# A minibinder against the cyclin-dependent kinases regulatory subunit

A tyrosine sits in a loop of the cyclin-dependent kinases regulatory subunit, beside strands that present histidine, isoleucine and leucine side chains. Its ring offers a partner a broad surface to lean on, while the loop around it offers backbone hydrogen bonds. This site was the target for an 88-residue minibinder.

Target sequence: MADMYSRRNKKPRLLTEAERERLEEFLEHIHYSARYSDDENEYRHVQLPKQMLKIIPKDYFDPSTGTLKLLWEEEWRGIGITQSLGWEHYEVHEPEPHILLFKRPINYQPPVHDQ

Starting binder: QVTVSKNGPFPDAPGVVGGINVNLTVDLTDKDKPAVYLFVPKGKKLSKKKIKKFAKKSKELRDALKKVRNDPEAIAKLMLELLKELDQ

Structure prediction before any mutation:
């Protein structure tokens, strides 16, 4: 592949059961901020314990910067972030890579499809 | 009002600065080295004057947080004072 997908993995990289099990002790220490909004989106950030970053697989990090990639929903849910539907990991927080920035449209309507 | 001030090392508070909704967050994981962040909606920017003021006020907040590290009410008061001052 000549073009690097520095923002996201080409397709979601799912955790193995062993990898998921190693992350379980950190889930209670994940912090979810209060929401704030503009006229288009709600925003929130999620802060991971720094020790958790040492356990997250290297495939979730950009090797050129050492920071987390932007994660697909399946990926950030897989590492244990729990929040309602419609949130998108849209930006890596440059000063502190353990902080993930999320947004969702202000008038988001959850899908009712079972696919 | 400051969220999760009792039990977490990451107190955060919504506010309004220059007509922009923001979130002020502190990281108290290392109580000797508190960190302060101001989150702004994507595509919005604070004025240069507000950014410079935030840099000064955040240093003052970090210094004060070292002194009140186990007092959630004091932490919340300091954070809300910063948001109020920043909007002036």
């Amino acid at each position: 592949m000549a073009d690097m997908y520095s923002r996201r993995n080409k397709k979601p990289r799912l955790l193995t059961e062993a990898e998921r099990e190693r992350l379980e002790e950190f889930l209670e220490h994940i912090h979810y901020s209060a929401r704030y909004s503009d006229d288009e989106n709600e925003y929130r950030h999620v802060q991971l314990p720094k020790q958790m970053l040492k356990i997250i697989p290297k495939d979730y990090f950009d090797p050129s910067t050492g920071t987390l990639k932007l994660l697909w929903e399946e990926e950030w849910r897989g590492i244990g972030i729990t929040q309602s539907l419609g949130w998108e990991h849209y930006e890596v927080h440059e000063p502190e890579p353990h902080i993930l920035l999320f947004k969702r449209p202000i008038n988001y309507q959850p899908p009712v499809h079972d696919q | 009002q400051v969220t999760v001030s009792k039990n977490g090392p990451f107190p955060d508070a919504p506010g309004v600065v220059g007509g922009i909704n923001v979130n002020l967050t502190v990281d108290l994981t290392d109580k000797d080295k508190p960190a302060v962040y101001l989150f702004v909606p994507k595509g919005k920017k604070l004025s240069k004057k507000k950014i410079k003021k935030f840099a000064k006020k955040s240093k003052e907040l970090r210094d004060a947080l070292k002194k009140v590290r186990n007092d959630p009410e004091a932490i919340a008061k300091l954070m809300l004072e910063l948001l109020k001052e920043l909007d002036q």

Every structure and change in binding described here was computed with a predictive model, and none was measured in the lab.

In the starting design, the binder's Phe39, on strand 4, lay against that tyrosine, Tyr36, and the target's His45, His93, Ile99 and Leu101. In the binder loop that followed, Pro41 met the target's Tyr36, Asp38 and Tyr43, and Lys42 met its Tyr43 and Tyr90. Binder strands 2 and 3 ran along the target loop from His31 to Ser37. Each mutant was made from the working design, the best so far, and compared with it.

## Around the target's Tyr36

The first mutant changed the binder's Pro14 to Val, Val16 to Ile and Val40 to Ala, and its predicted affinity went up. Val14 rested on the target's Ala34 as the proline had, position 16 made no lasting contact, and position 40 still only grazed the target's Tyr36. Nearby, the binder's Asn21 gained packing against that ring, while its Asp12 lost a hydrogen bond to the target's His31.

Valine generally suits a strand better than proline, which may have helped, but no single substitution could take the credit. All three were carried forward.

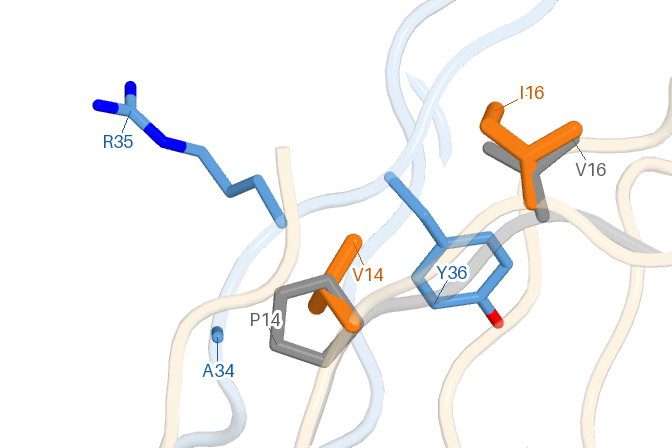
Pro14 to Val and Val16 to Ile, with old side chains in gray, new ones in orange, and the target's Ala34, Arg35 and Tyr36 in blue. Throughout, dashed lines are the polar contacts of just the one model drawn; only those that persist from model to model count as bonds in the text.

The model suggested that Val22 to Trp with Ala40 to Tyr left affinity far lower than before. Both binder residues had only brushed the target's Tyr36, and with large rings in their place the binder could not be docked reliably. There may have been too little room at one or both positions.

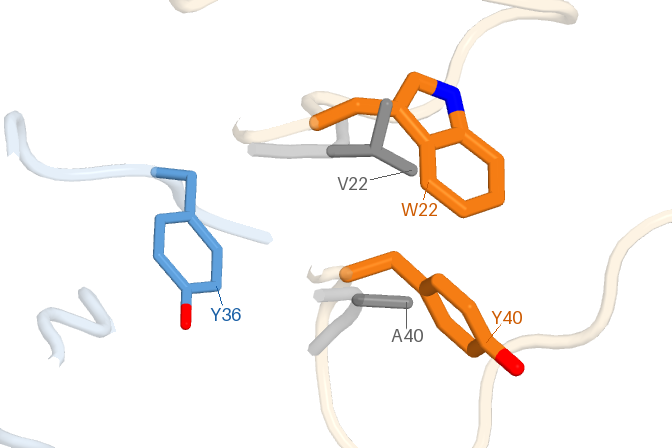
Ala40 to Tyr and Val22 to Trp beside the target's Tyr36.

Against the working design, Asp12 to Asn with Phe39 to Thr was predicted to give a much poorer binder. Asp12 had touched the target's Ser33 and hydrogen bonded to its Ala34 backbone, while Phe39 had spanned the patch between the target's Tyr36 and Leu101. The mutant had no dependable pose, plausibly because a small, polar threonine could not cover that surface.

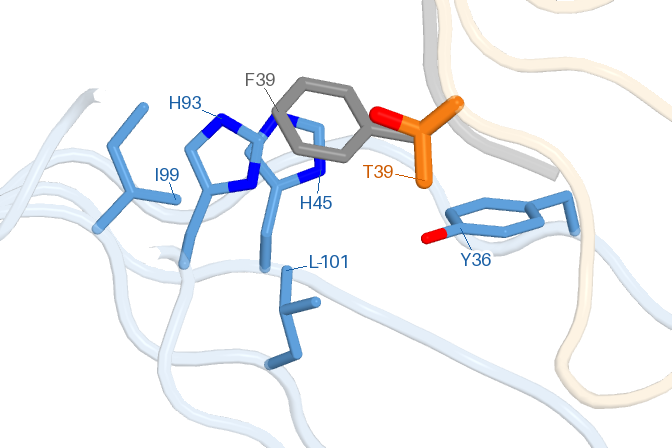
Phe39 to Thr, laid onto the earlier design's pose, with the target's Tyr36, His45, His93, Ile99 and Leu101.

For Asn21 to Phe with Ala40 to Gly, the computed verdict was an impaired binder. Asn21 had lain against the target's Tyr36 and hydrogen bonded to its Ser37 backbone. Phenylalanine, whose side chain cannot make that bond, simply rested on Ser37. Gly40 skimmed the target's Tyr36 and Tyr90, and the binder's Asp12 regained its bond to His31. The missing backbone bond or a floppier loop could explain the decline.

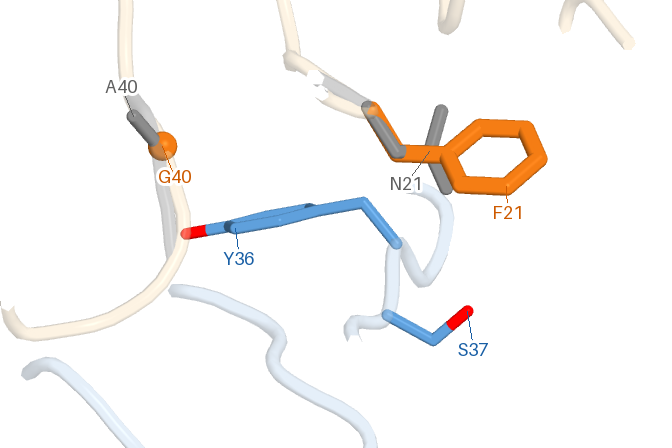
Asn21 to Phe and Ala40 to Gly with the target's Tyr36 and Ser37.

## The binder's first helix and fourth strand

Ile51 to Glu and Asp63 to Lys, both in helix 1, made the binder bind better in the model. Neither position held a steady contact with the target before or after, so the contacts did not explain the gain. Both substitutions joined the working design.

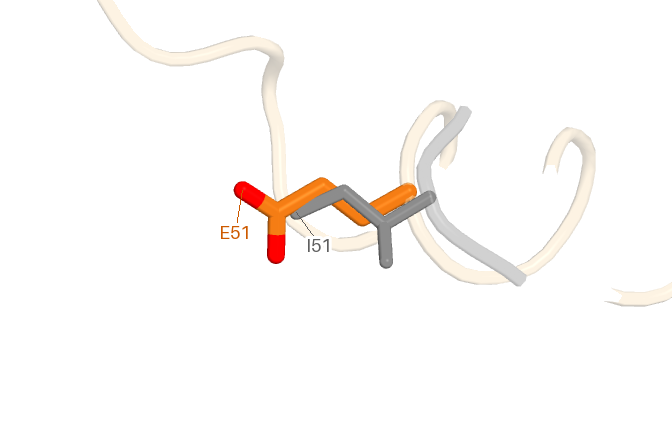
Ile51 to Glu, with no target residue close enough to be drawn.

With Phe39 to Met and Pro41 to Glu, predicted affinity went sharply down. No trustworthy pose remained to compare with the earlier packing around the target's Tyr36. Methionine is hydrophobic but lacks a flat ring, and glutamate would bring negative charge to where the proline had touched the target's Asp38. Either could have been costly.

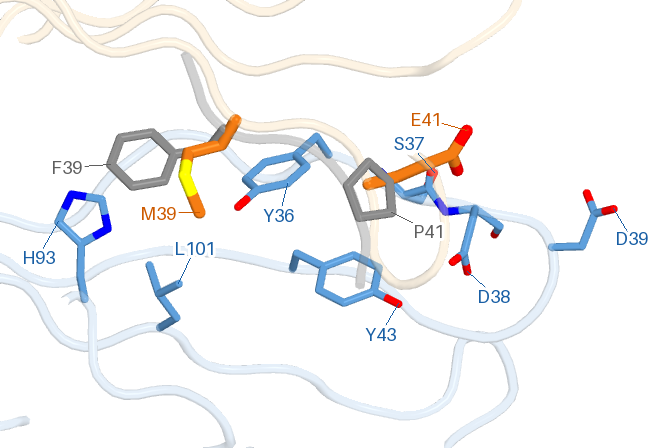
Phe39 to Met and Pro41 to Glu, laid onto the earlier design's pose, with target residues including Tyr36, Asp38, Tyr43, His93 and Leu101.

The model indicated that Asp12 to Thr with Tyr37 to Phe left affinity much lower. The binder's Phe37 still lay against the target's Glu96 and Ile99, but without a hydroxyl it lost the hydrogen bond to Glu96. Thr12 only grazed the target's His31, Ser33 and Ala34, giving up aspartate's backbone bond. Packing also shifted elsewhere, but losing polar attachments on two strands at once seemed the likelier cause.

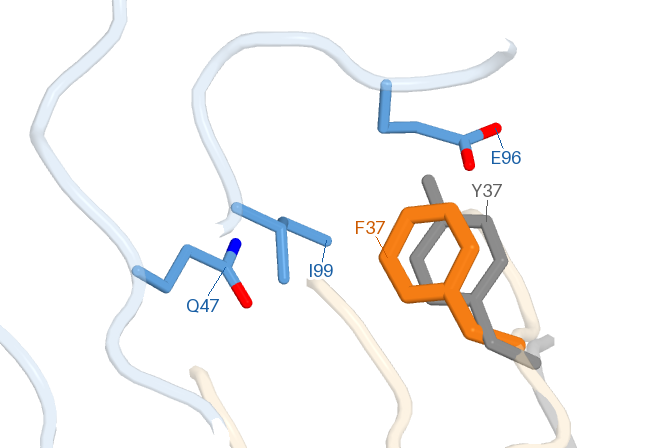
Tyr37 to Phe with the target's Gln47, Glu96 and Ile99.

Compared with the working design, Pro9 to Asn with Phe39 to Ile was expected to be a far poorer binder. Position 9, in a binder loop, lost only a faint touch on the target's His31. Ile39 still reached the target's His45 and Leu101, but not Tyr36, His93 or Ile99, and the binder's Asn21 and Lys42 lost packing too. This suggested that position 39 needed shape and reach as well as hydrophobicity.

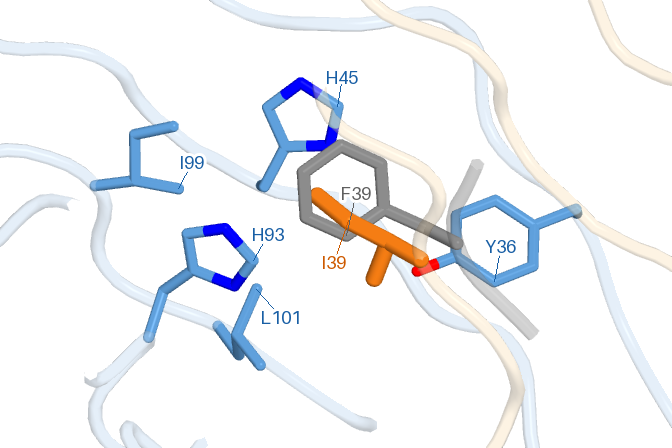
Phe39 to Ile with the target's Tyr36, His45, His93, Ile99 and Leu101.

## The binder's loops, helices and second strand

For Ala40 to Lys with Glu51 to Ile, the predicted verdict was weaker binding. Ala40 had brushed the target's Tyr36 and Tyr90, whereas Lys40 brushed only Tyr36. Position 51 still made no steady contact, and the binder's Asp12 regained its bond to the target's His31. These contacts explained little. Restoring isoleucine may have undone some of the earlier helix gain, but the lysine could equally have been responsible.

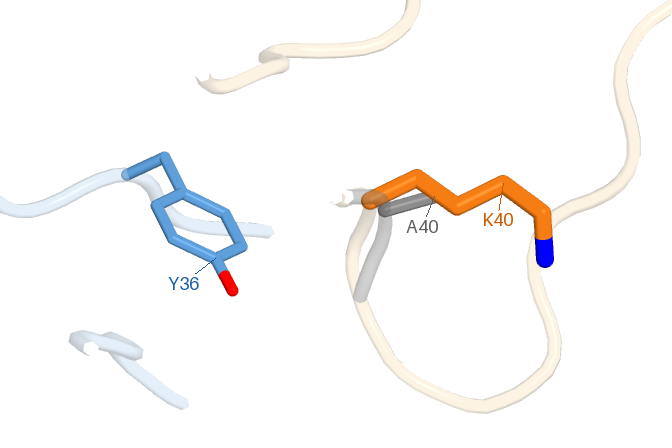
Ala40 to Lys beside the target's Tyr36.

Phe10 to His with Asp12 to Thr made the binder bind far worse in the model. His10 kept phenylalanine's packing on the target's His31 and Gln47 and added hydrogen bonds to both, the one to His31 through its own backbone. Thr12 touched the target's Ser33 but lost the bond to Ala34, and the binder's Phe39 slipped off the target's Tyr36. Extra hydrogen bonds were evidently no guarantee of improvement. Both Thr12 mutants had fared very badly, which cast suspicion on threonine without isolating it.

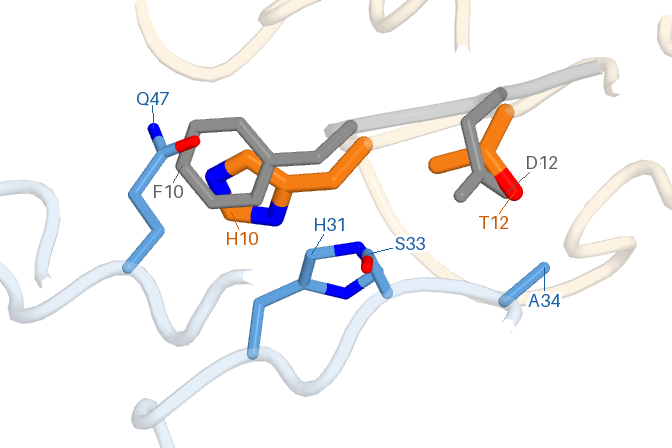
Phe10 to His and Asp12 to Thr with the target's His31, Ser33, Ala34 and Gln47.

With Pro11 to Phe in strand 2 and Leu80 to Glu in helix 2, predicted affinity rose. Neither position engaged the target steadily before or after, yet the interface shifted. The binder's Asp12 gained a hydrogen bond to the target's His31 and packing on Ala34, and its Asp27 bonded to the target's Gln47. In exchange, the binder's Val14 and Asn23 left the target's Ala34 and His45 respectively, and its Tyr37 lost the bond to Glu96.

Removing a proline may have let the strand settle differently, although the helix substitution could also have contributed. Both were kept.

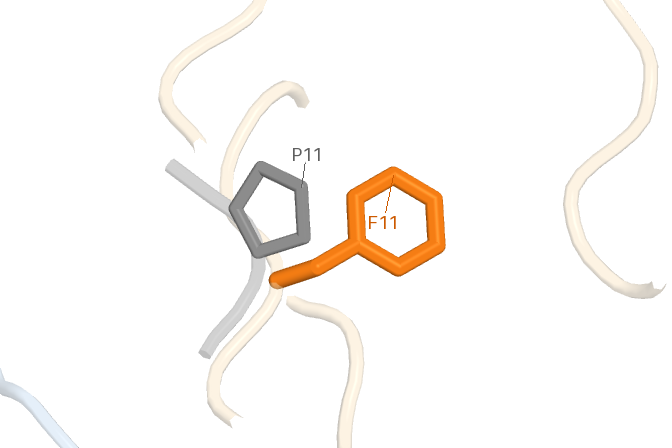
Pro11 to Phe, with no target residue near enough to be drawn.

The model suggested that Pro9 to Lys, Val14 to Pro and Lys42 to Ala together left affinity far lower. Position 9 stayed out of contact, and Ala42 still met the target's Tyr43 and Tyr90, though with less surface to offer than lysine. Val14 had by now come to rest on the target's Tyr36, and proline lost that contact. The binder's Asn23 and Thr25 also lost hydrogen bonds to the target's Ala34 backbone and His45, so the returning proline may have disturbed the neighbouring strand.

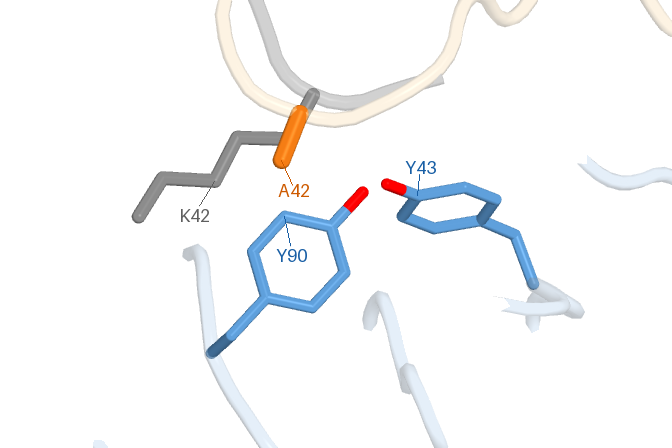
Lys42 to Ala with the target's Tyr43 and Tyr90.

## The target's aromatic surface and the loop around Ala34

Against the working design, Pro41 to Tyr with Lys42 to Leu was predicted to give a much poorer binder. The original pair had covered the target's Tyr36, Asp38, Tyr43 and Tyr90, whereas the mutant could not be placed with confidence. Proline may have held the binder loop in shape, and lysine's long, charged side chain may have suited the tyrosine rings better than leucine did.

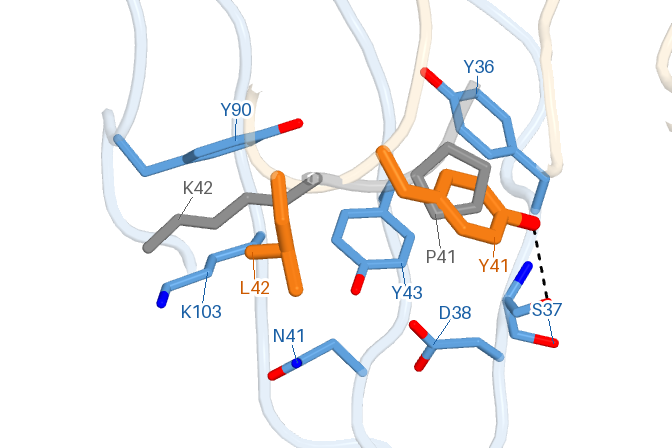
Pro41 to Tyr and Lys42 to Leu with target residues including Tyr36, Asp38, Tyr43 and Tyr90.

For Asp12 to Asn with Phe39 to Tyr, the computed verdict was impaired binding. Tyr39 kept all of phenylalanine's partners, while Asn12 kept the bond to the target's Ala34 backbone but lost the one to His31. That loss, or a hydroxyl in a partly hydrophobic patch, may have been the cost. The decline was milder than when Asn12 came with Thr39, consistent with a preference for a ring, although the working design had changed in between.

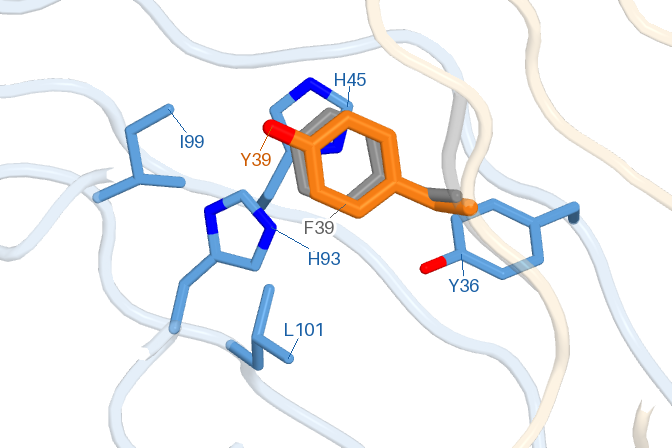
Phe39 to Tyr with the target's Tyr36, His45, His93, Ile99 and Leu101.

Phe10 to Leu with Asp12 to Tyr made the binder bind about the same in the model. Leu10 held on to the target's His31 but lost Gln47. Tyr12 traded aspartate's hydrogen bonds for packing across the target's Tyr32, Ser33, Ala34 and His45. Elsewhere, the binder's Asn7 bonded to the target's His31 and its Asn23 met His45, while its Phe39 lost touch with Tyr36. Gains and losses apparently balanced, and the working design stayed as it was.

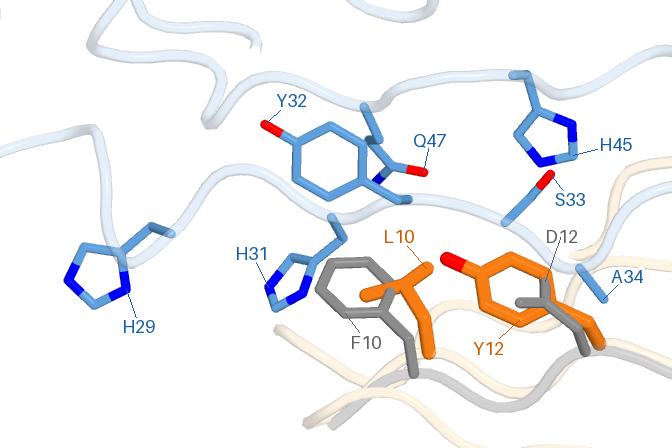
Asp12 to Tyr and Phe10 to Leu with target residues including His31, Tyr32, Ser33, Ala34, His45 and Gln47.

With Asp12 to Phe, Asn23 to Phe and Ala40 to Met, predicted affinity fell steeply. The binder's Asp12 and Asn23 had both hydrogen bonded to the target's Ala34 backbone, and its Ala40 had lightly touched Tyr36 and Tyr90. No reliable pose emerged for the mutant. Since a ring had been tolerated at position 12, crowding at the other positions or losing both polar side chains together seemed more likely than bulk at 12 alone.

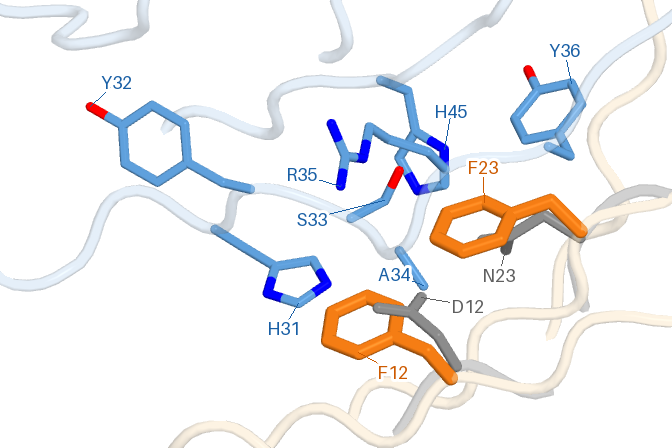
Asp12 to Phe and Asn23 to Phe, laid onto the earlier design's pose, with the target's His31 through Tyr36 and His45.

## What the target wants from a binder

The best design overall carried Pro11 to Phe, Pro14 to Val, Val16 to Ile, Val40 to Ala, Ile51 to Glu, Asp63 to Lys and Leu80 to Glu. It was predicted to bind far better than the start, with a confidently modelled interface.

Final binder: QVTVSKNGPFFDAVGIVGGINVNLTVDLTDKDKPAVYLFAPKGKKLSKKKEKKFAKKSKELRKALKKVRNDPEAIAKLMEELLKELDQ

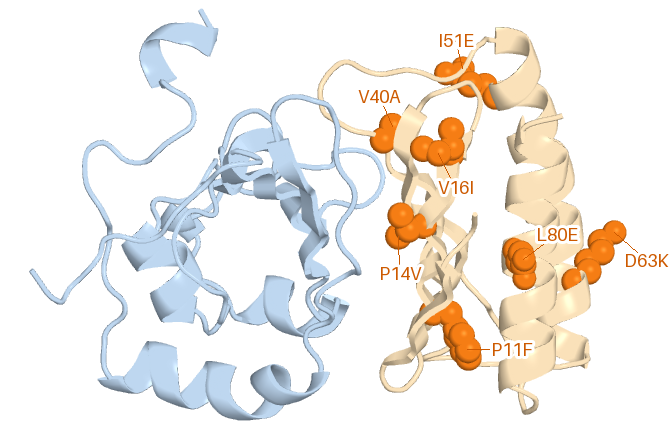
The whole final complex, with the target in pale blue, the binder in pale orange and side chains that differ from the start as orange spheres.

The predictions favored phenylalanine at binder position 39, spanning the target's Tyr36, His45, His93, Ile99 and Leu101. Next to it they favored a small Ala40, then Pro41 and Lys42 against the target's tyrosines. Along the target loop they favored short polar side chains that could bond to backbone, namely the binder's Asp12, Asn21 and Asn23, although Tyr12 paired with Leu10 did about as well. The binder's Phe10, Val14 and Tyr37 supplied further packing, and its Thr25 and Asp27 bonded to the target's His45 and Gln47.

Because substitutions always came in groups, the warnings remain inferences. The predictions disfavored non-aromatic residues at binder position 39, threonine at 12, added bulk at 21 to 23 or at 40, and replacing Pro41 or Lys42. They favored keeping those central contacts while changing the scaffold around them, in mutants that removed prolines from strand 2 or placed charged residues on the helices.